Scientist: A tyrosine on one strand of the target sits amid the binding site, with glutamates on nearby helices. The target is a bacterial integron gene cassette protein, and the binder is a nanobody.

Target: MARIVGNIGVKNIRFTKDKIYFELKDGREIGAPLDWFPRLKNASPEERENYYLTANGTGVHWESLDEDISIKYLLREQFCLLDATTERLKA

Starting nanobody: QVQLVESGGGLVQAGGSLRLSCGASGTLSNLLLMGWYRQASGKQRELVASINFKGSVWYADSVKGRFTISRDNAKNTVYLQMNSLKPEDTAVYYCKADLDVGGDAVEYWGQGTQVTVSS

Backbone model:
């Protein structure tokens, strides 16, 4: 698993029609498809705001939806995709 | 260690009002969320209302417009104002607080207060 660098704690969360974005304390913003999280996709604005941070800011828990998202997991998926792309370019 | 104590429950006629209070003993440092759950006889406990660390509130559809959650940060107290009460609101009401303890969310529960709404 690739090493994660920087302060990946969540500073802010925003939604678009089809994505959720996490603004991190180190200035990065990472997105994920809402299709991965059907309870959040179908949630009201009030339900989407009913959250708190866990794991020293690297996790998010939505109380009324009982949904949890890990920033470390999202970044690990990005690194895995990047590694696959790099191998194809070398070929 | 945090202890939560609910108060304000009782017997009330339909259409009436009650105000529940949840006071905390000890420090509520790093409060993540406070909420009210209820459990009617023979049913699972359900979230009724919550207020998170940013002050954002959420209500179950069954109580929206009738119940109001609020928090007094100086007193470490959360309130549930219950108006236009109905017999189906009859339940034991529990206060919950989630605190950030060493990077983990740790939940604390009160012992509950009975609310009975007569027709």
């Amino acid at each position: 698993m690739a090493r994660i660098v920087g302060n990946i704690g969540v500073k802010n969360i925003r939604f678009t029609k089809d994505k959720i974005y996490f603004e991190l304390k180190d200035g990065r913003e990472i997105g994920a498809p809402l299709d991965w999280f059907p309870r959040l996709k179908n949630a009201s604005p009030e339900e989407r705001e009913n959250y708190y941070l866990t794991a020293n800011g690297t996790g998010v828990h939505w109380e009324s939806l009982d949904e949890d998202i890990s920033i470390k997991y999202l970044l690990r998926e990005q690194f895995c995709l990047l590694d696959a792309t790099t191998e194809r370019l070398k070929a | 260690q945090v202890q939560l104590v609910e108060s304000g429950g009782g017997l009330v006629q339909a259409g009436g009002s009650l105000r529940l209070s949840c006071g905390a003993s000890g420090t509520l440092s790093n409060l993540l969320l406070m909420g009210w759950y209820r459990q009617a006889s023979g049913k699972q406990r359900e979230l009724v209302a919550s207020i998170n660390f940013k002050g954002s509130v959420w209500y179950a559809d069954s109580v929206k417009g009738r119940f109001t959650i609020s928090r007094d940060n100086a007193k470490n107290t959360v309130y549930l104002q219950m108006n236009s009460l109905k017999p189906e609101d009859t339940a034991v009401y529990y206060c919950k607080a989630d605190l950030d303890v060493g990077g983990d969310a740790v939940e604390y529960w009160g012992q509950g207060t009975q609310v009975t709404v007569s027709s």

Colleague: That tyrosine is Y52, and all three of the nanobody's CDR loops reach it. Numbering is sequential along each chain, not by an antibody scheme. The structures and binding effects are all computed estimates that experiments would have to confirm. Each step is compared with the template, the best design up to then.

Scientist: Would A105F in CDR3 be expected to raise or lower binding?

Colleague: Lower it sharply, most likely. The binder's A105 rests against target Y52, whereas the variant has no reliable docked position. A phenyl ring may be too large for a space that suits a methyl group.

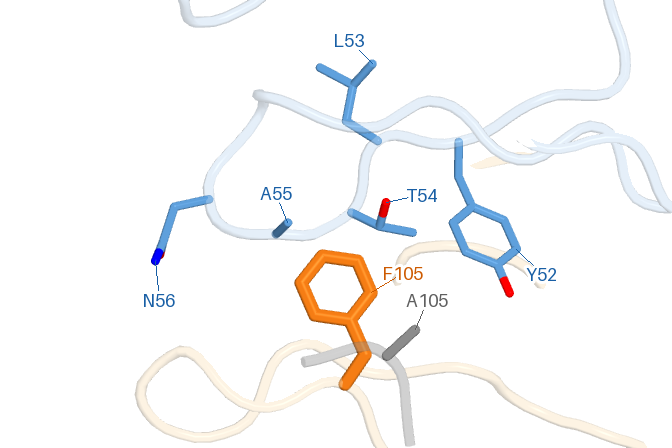
A105F overlaid on the template's pose near target Y52, T54 and A55, with the old side chain gray, the new one orange and target residues blue. Only one of the repeated predictions is pictured each time, with dashes for its possible hydrogen bonds; the description keeps to bonds found in a majority of the models.

Scientist: How does L33V with W58Q fare?

Colleague: Far worse, by prediction. In the template, CDR1's L33 lies against target Y52 and E63, while CDR2's W58 covers target E46, E47, N50 and S64. The variant finds no convincing pose. Both substitutions remove packing surface, so neither can be blamed alone.

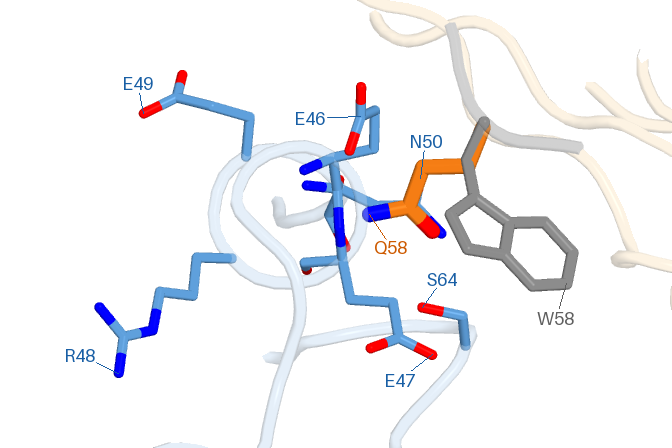
W58Q overlaid on the template's pose near target E46, E47, N50 and S64.

Scientist: Is L32F with L33P a help or a liability?

Colleague: A large predicted liability. Both CDR1 leucines touch target Y52, and without them the docking becomes uncertain. Proline could distort the loop, or phenylalanine could crowd it.

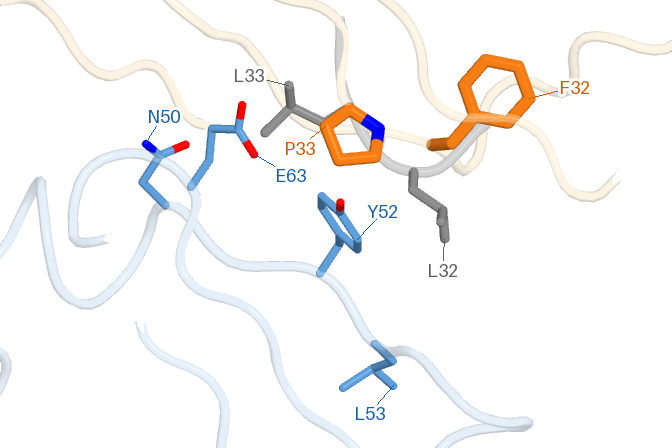
L32F and L33P overlaid on the template's pose near target Y52, L53 and E63.

Scientist: What happens with W58Y?

Colleague: Predicted binding improves. Tyrosine still lies against target E47, N50 and S64, though here it no longer reaches E46. The smaller ring may fit this polar surface more comfortably. W58Y enters the template.

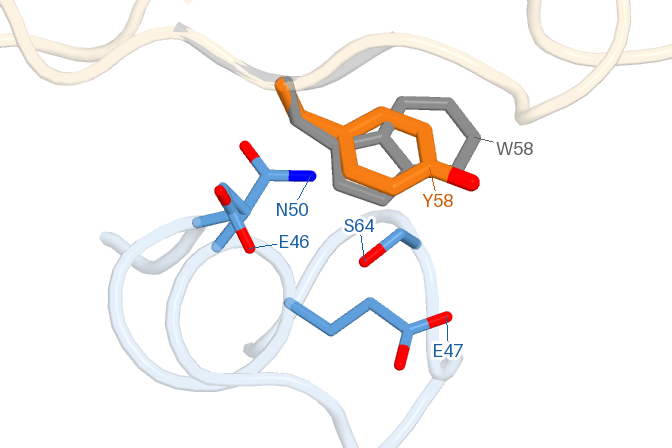
W58Y beside target E46, E47, N50 and S64.

Scientist: Would you keep V57L or drop it?

Colleague: Keep it; modelled binding improves, so it joins the template. This CDR2 position only grazes target E46 with either residue, and a hydrogen bond from binder D98 to target Y52 disappears. The contacts don't explain the gain.

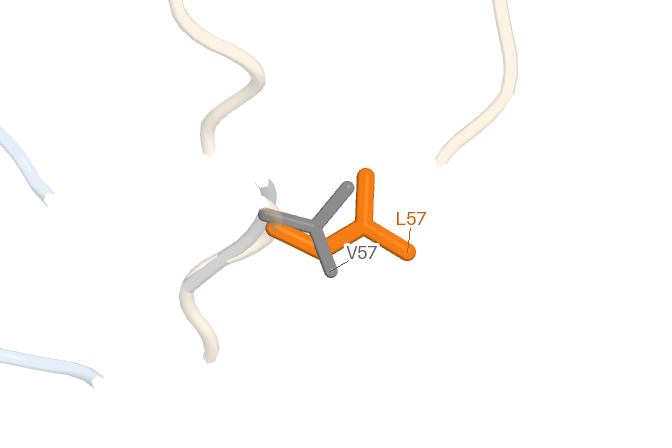
V57L, with no target residue close enough to draw.

Scientist: Should S56G raise or lower binding?

Colleague: Lower it greatly, most likely. The binder's S56 only brushes target E49, yet the glycine variant has no dependable pose. Extra flexibility might unsettle CDR2, whose N52 hydrogen-bonds to the target backbone at E49 and Y51.

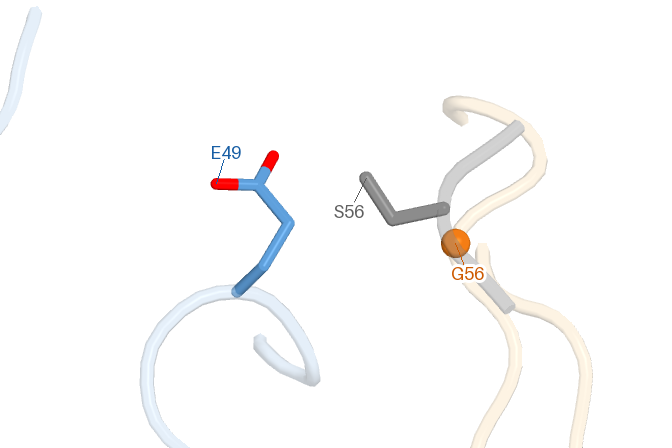
S56G beside target E49.

Scientist: How does Y58L compare with the template?

Colleague: It is predicted to fare far worse. Leucine touches target E46, E47 and N50 but loses S64. A flat ring probably spans this patch better than a branched aliphatic chain.

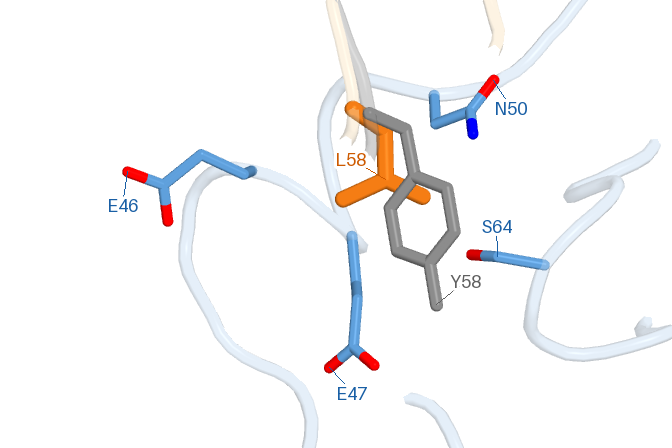
Y58L beside target E46, E47, N50 and S64.

Scientist: Does G103L improve binding?

Colleague: No, it's a liability in the model. This CDR3 glycine makes backbone-to-backbone hydrogen bonds with target A55 and N56, whereas leucine hardly meets them. Binder D98 regains its bond to target Y52, but that apparently doesn't compensate.

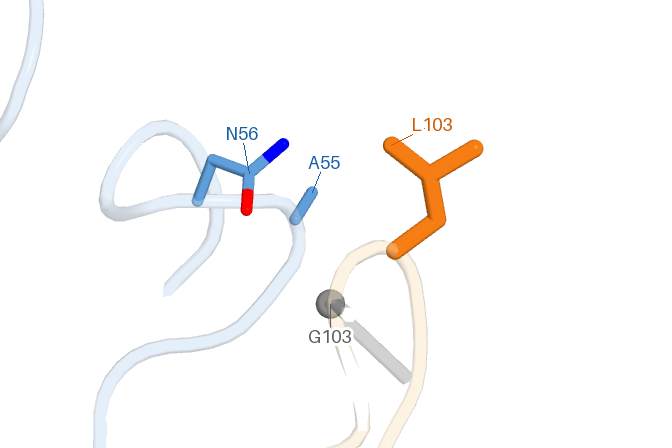
G103L near target A55 and N56, with the template overlaid on the new pose.

Scientist: What if we go with M34I and D98H together?

Colleague: Computed binding improves, and both enter the template. In CDR3, D98 packs against target Y52 but holds a negative charge near target E63. Histidine removes that charge, keeps the packing and hydrogen-bonds to Y52. Position 34 in CDR1 has no consistent target contact before or after. Histidine offers the easier explanation, but neither substitution is tested alone.

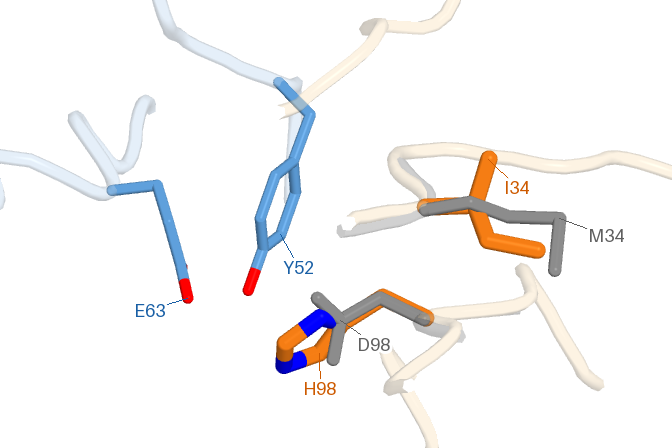
D98H and M34I, shown with target Y52 and E63.

Scientist: Keep or drop L32I?

Colleague: Drop it; predicted binding suffers badly. Isoleucine still touches target Y52, although its branching next to the backbone may strain CDR1. Elsewhere, target E46 loses the template's hydrogen bond from the backbone of binder Y59 and its salt bridge with binder K64.

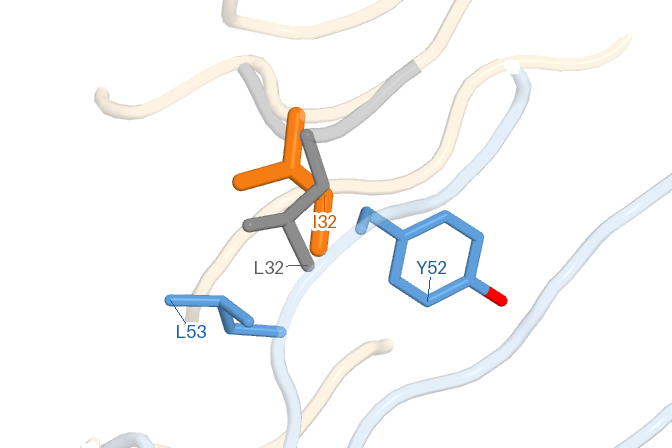
L32I beside target Y52 and L53.

Scientist: Would S29D move binding up or down?

Colleague: Neither, most likely. This CDR1 position has no lasting target contact as serine or aspartate. The same links to target E46 vanish here, so their loss alone probably doesn't explain L32I. The template stands.

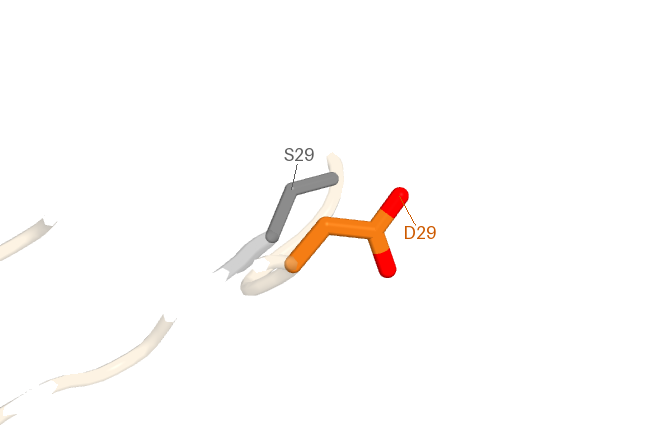
S29D, with no target residue close enough to draw.

Scientist: How does G102N fare?

Colleague: About equally, by prediction, so it isn't adopted. Either residue at this CDR3 position just skims target N56, and losing the bond from binder Y59 to target E46 has no evident cost.

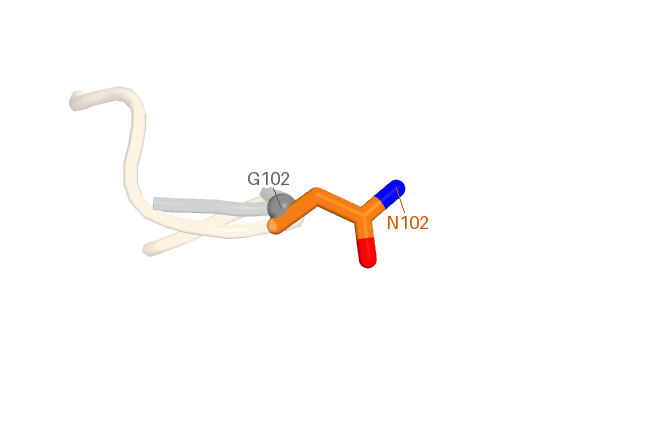
G102N, with no target residue near enough to show.

Scientist: Is A105L an improvement or a liability?

Colleague: A severe liability, as modelled. Leucine keeps contact with target Y52, but binder G103 loses its backbone bonds to target A55 and N56, and binder Y59 lets go of target E46. Together with A105F, this suggests that bulk here pushes CDR3 out of place.

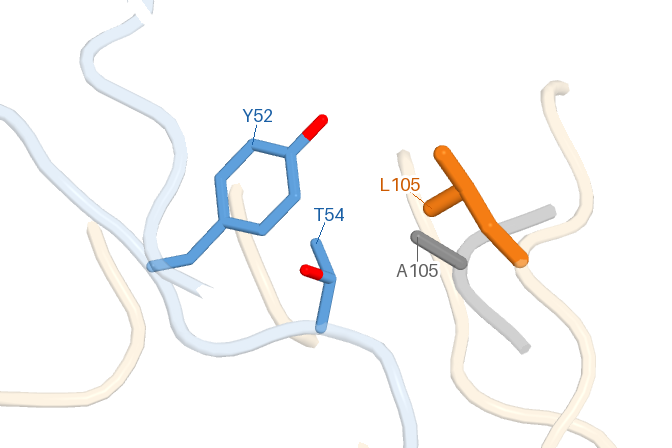
A105L beside target Y52 and T54.

Scientist: What happens with L33N?

Colleague: Predicted binding gets weaker. Asparagine still meets target Y52 but no longer packs against E63, and the links from binder Y59 and K64 to target E46 go too. A shorter, polar side chain seems to fill this space less well.

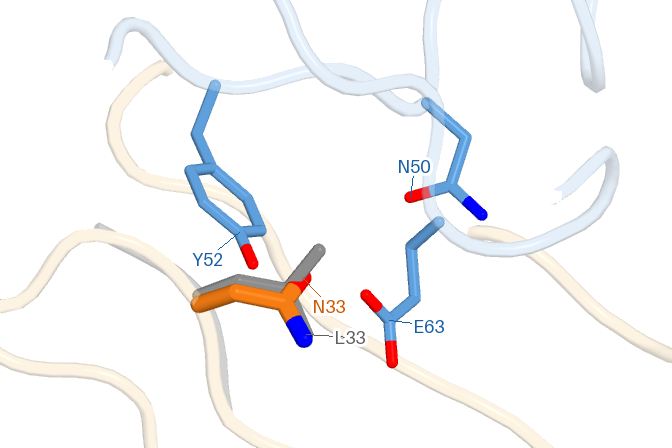
L33N beside target N50, Y52 and E63.

Scientist: Would you keep S29D combined with L32A?

Colleague: Either way; computed binding hardly shifts, so the template stays. Binder D29 makes no stable contact, and A32 still touches target Y52. Binder F53 gains contact with target L53, while binder Y59 loses its bond to target E46. Leucine's full length seems unnecessary at position 32.

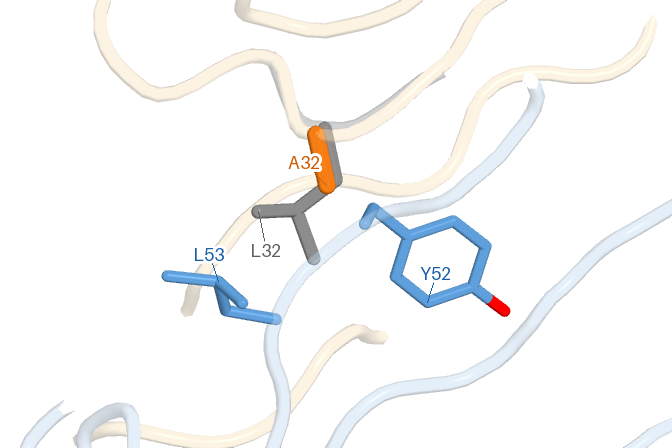
L32A beside target Y52 and L53.

Scientist: Is G103W expected to raise or lower binding?

Colleague: Lower it, most likely. The backbone bonds to target A55 and N56 give way to a glancing touch. Binder A105 also leaves target Y52, though framework L47 gains contact with target E63. As with leucine, a large side chain appears to prevent the backbones from pairing.

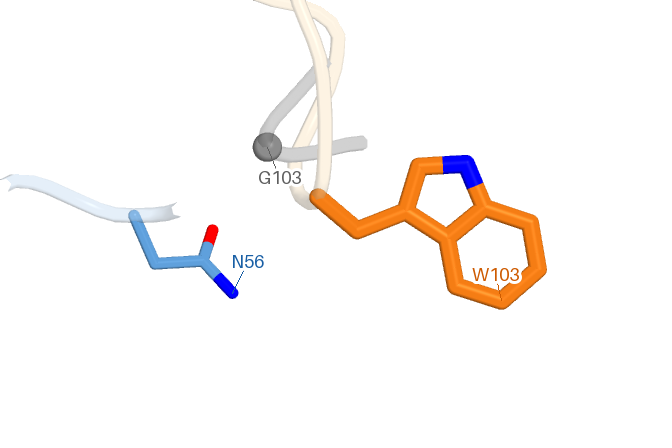
G103W beside target N56.

Scientist: How does L32A with G102N fare?

Colleague: About equally in the predictions, and neither is carried forward. Alanine again reaches target Y52, while binder N102 loses glycine's faint contact with target N56. Alanine's tolerance suggests that the trouble with L32I is one of shape.

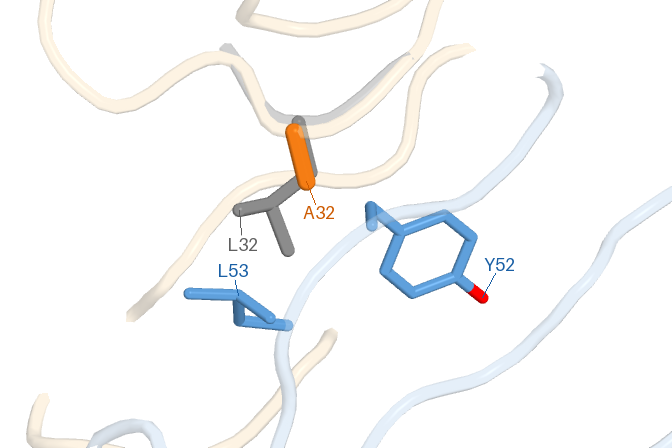
L32A with target Y52 and L53 alongside.

Scientist: Does F53D help or hurt?

Colleague: It hurts predicted binding. This CDR2 phenylalanine packs against target Y51 and Y52, which aspartate scarcely reaches. Neighboring binder K54 loses its salt bridge to target E49 and its hydrogen bond to Y51, and packs against Y51 instead. A small acid is probably a poor match for tyrosine rings bordered by glutamate.

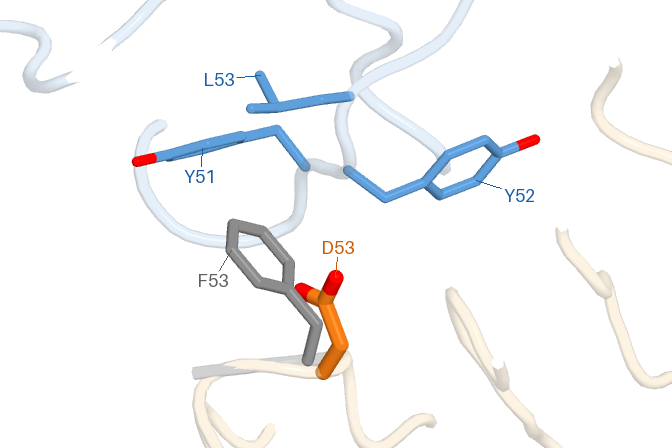
F53D beside target Y51, Y52 and L53.

Scientist: What happens with Y58F?

Colleague: Modelled binding is roughly unchanged, so tyrosine stays. Both rings cover target E46, E47, N50 and S64 in this background, although binder Y59 and K64 lose their links to E46. The ring seems to matter more than its hydroxyl.

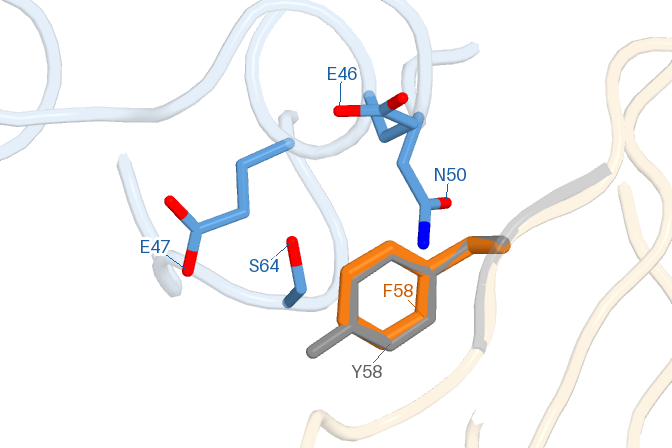
Y58F beside target E46, E47, N50 and S64.

Scientist: Which design comes out best overall?

Colleague: The one carrying M34I, V57L, W58Y and D98H. It is predicted to bind far better than the starting nanobody, with a confidently modelled interface.

Its sequence: QVQLVESGGGLVQAGGSLRLSCGASGTLSNLLLIGWYRQASGKQRELVASINFKGSLYYADSVKGRFTISRDNAKNTVYLQMNSLKPEDTAVYYCKAHLDVGGDAVEYWGQGTQVTVSS

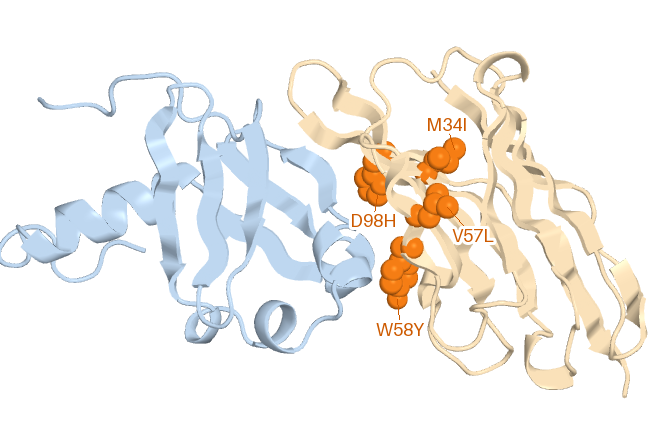
The whole final complex, with the target pale blue, the binder pale orange and side chains that differ from the start as orange spheres.

Scientist: So what does this target want from a binder?

Colleague: The predictions favor a close fit around target Y52, with binder leucine at 33, phenylalanine at 53, a small alanine at 105, and leucine or alanine at 32. Histidine at 98 is favored over aspartate, at least alongside I34. Binder position 58 wants a single aromatic ring over target E46, E47, N50 and S64, with leucine next door at 57. Glycine at 103 lets CDR3 pair with the backbone of target A55 and N56.

The target's glutamates have polar partners in the model: binder K54 for E49, binder Y37 and K96 for E63, and binder Y59 and K64 for E46, though the E46 links appear dispensable. Binder S50 also hydrogen-bonds to target N50. Of these partners, none is itself substituted, so their importance is inferred.

Binder positions 29 and 102 tolerate the changes tried. The predictions argue against bulk at 103 or 105, isoleucine at 32, asparagine at 33, aspartate at 53, glycine at 56 and loss of the ring at 58.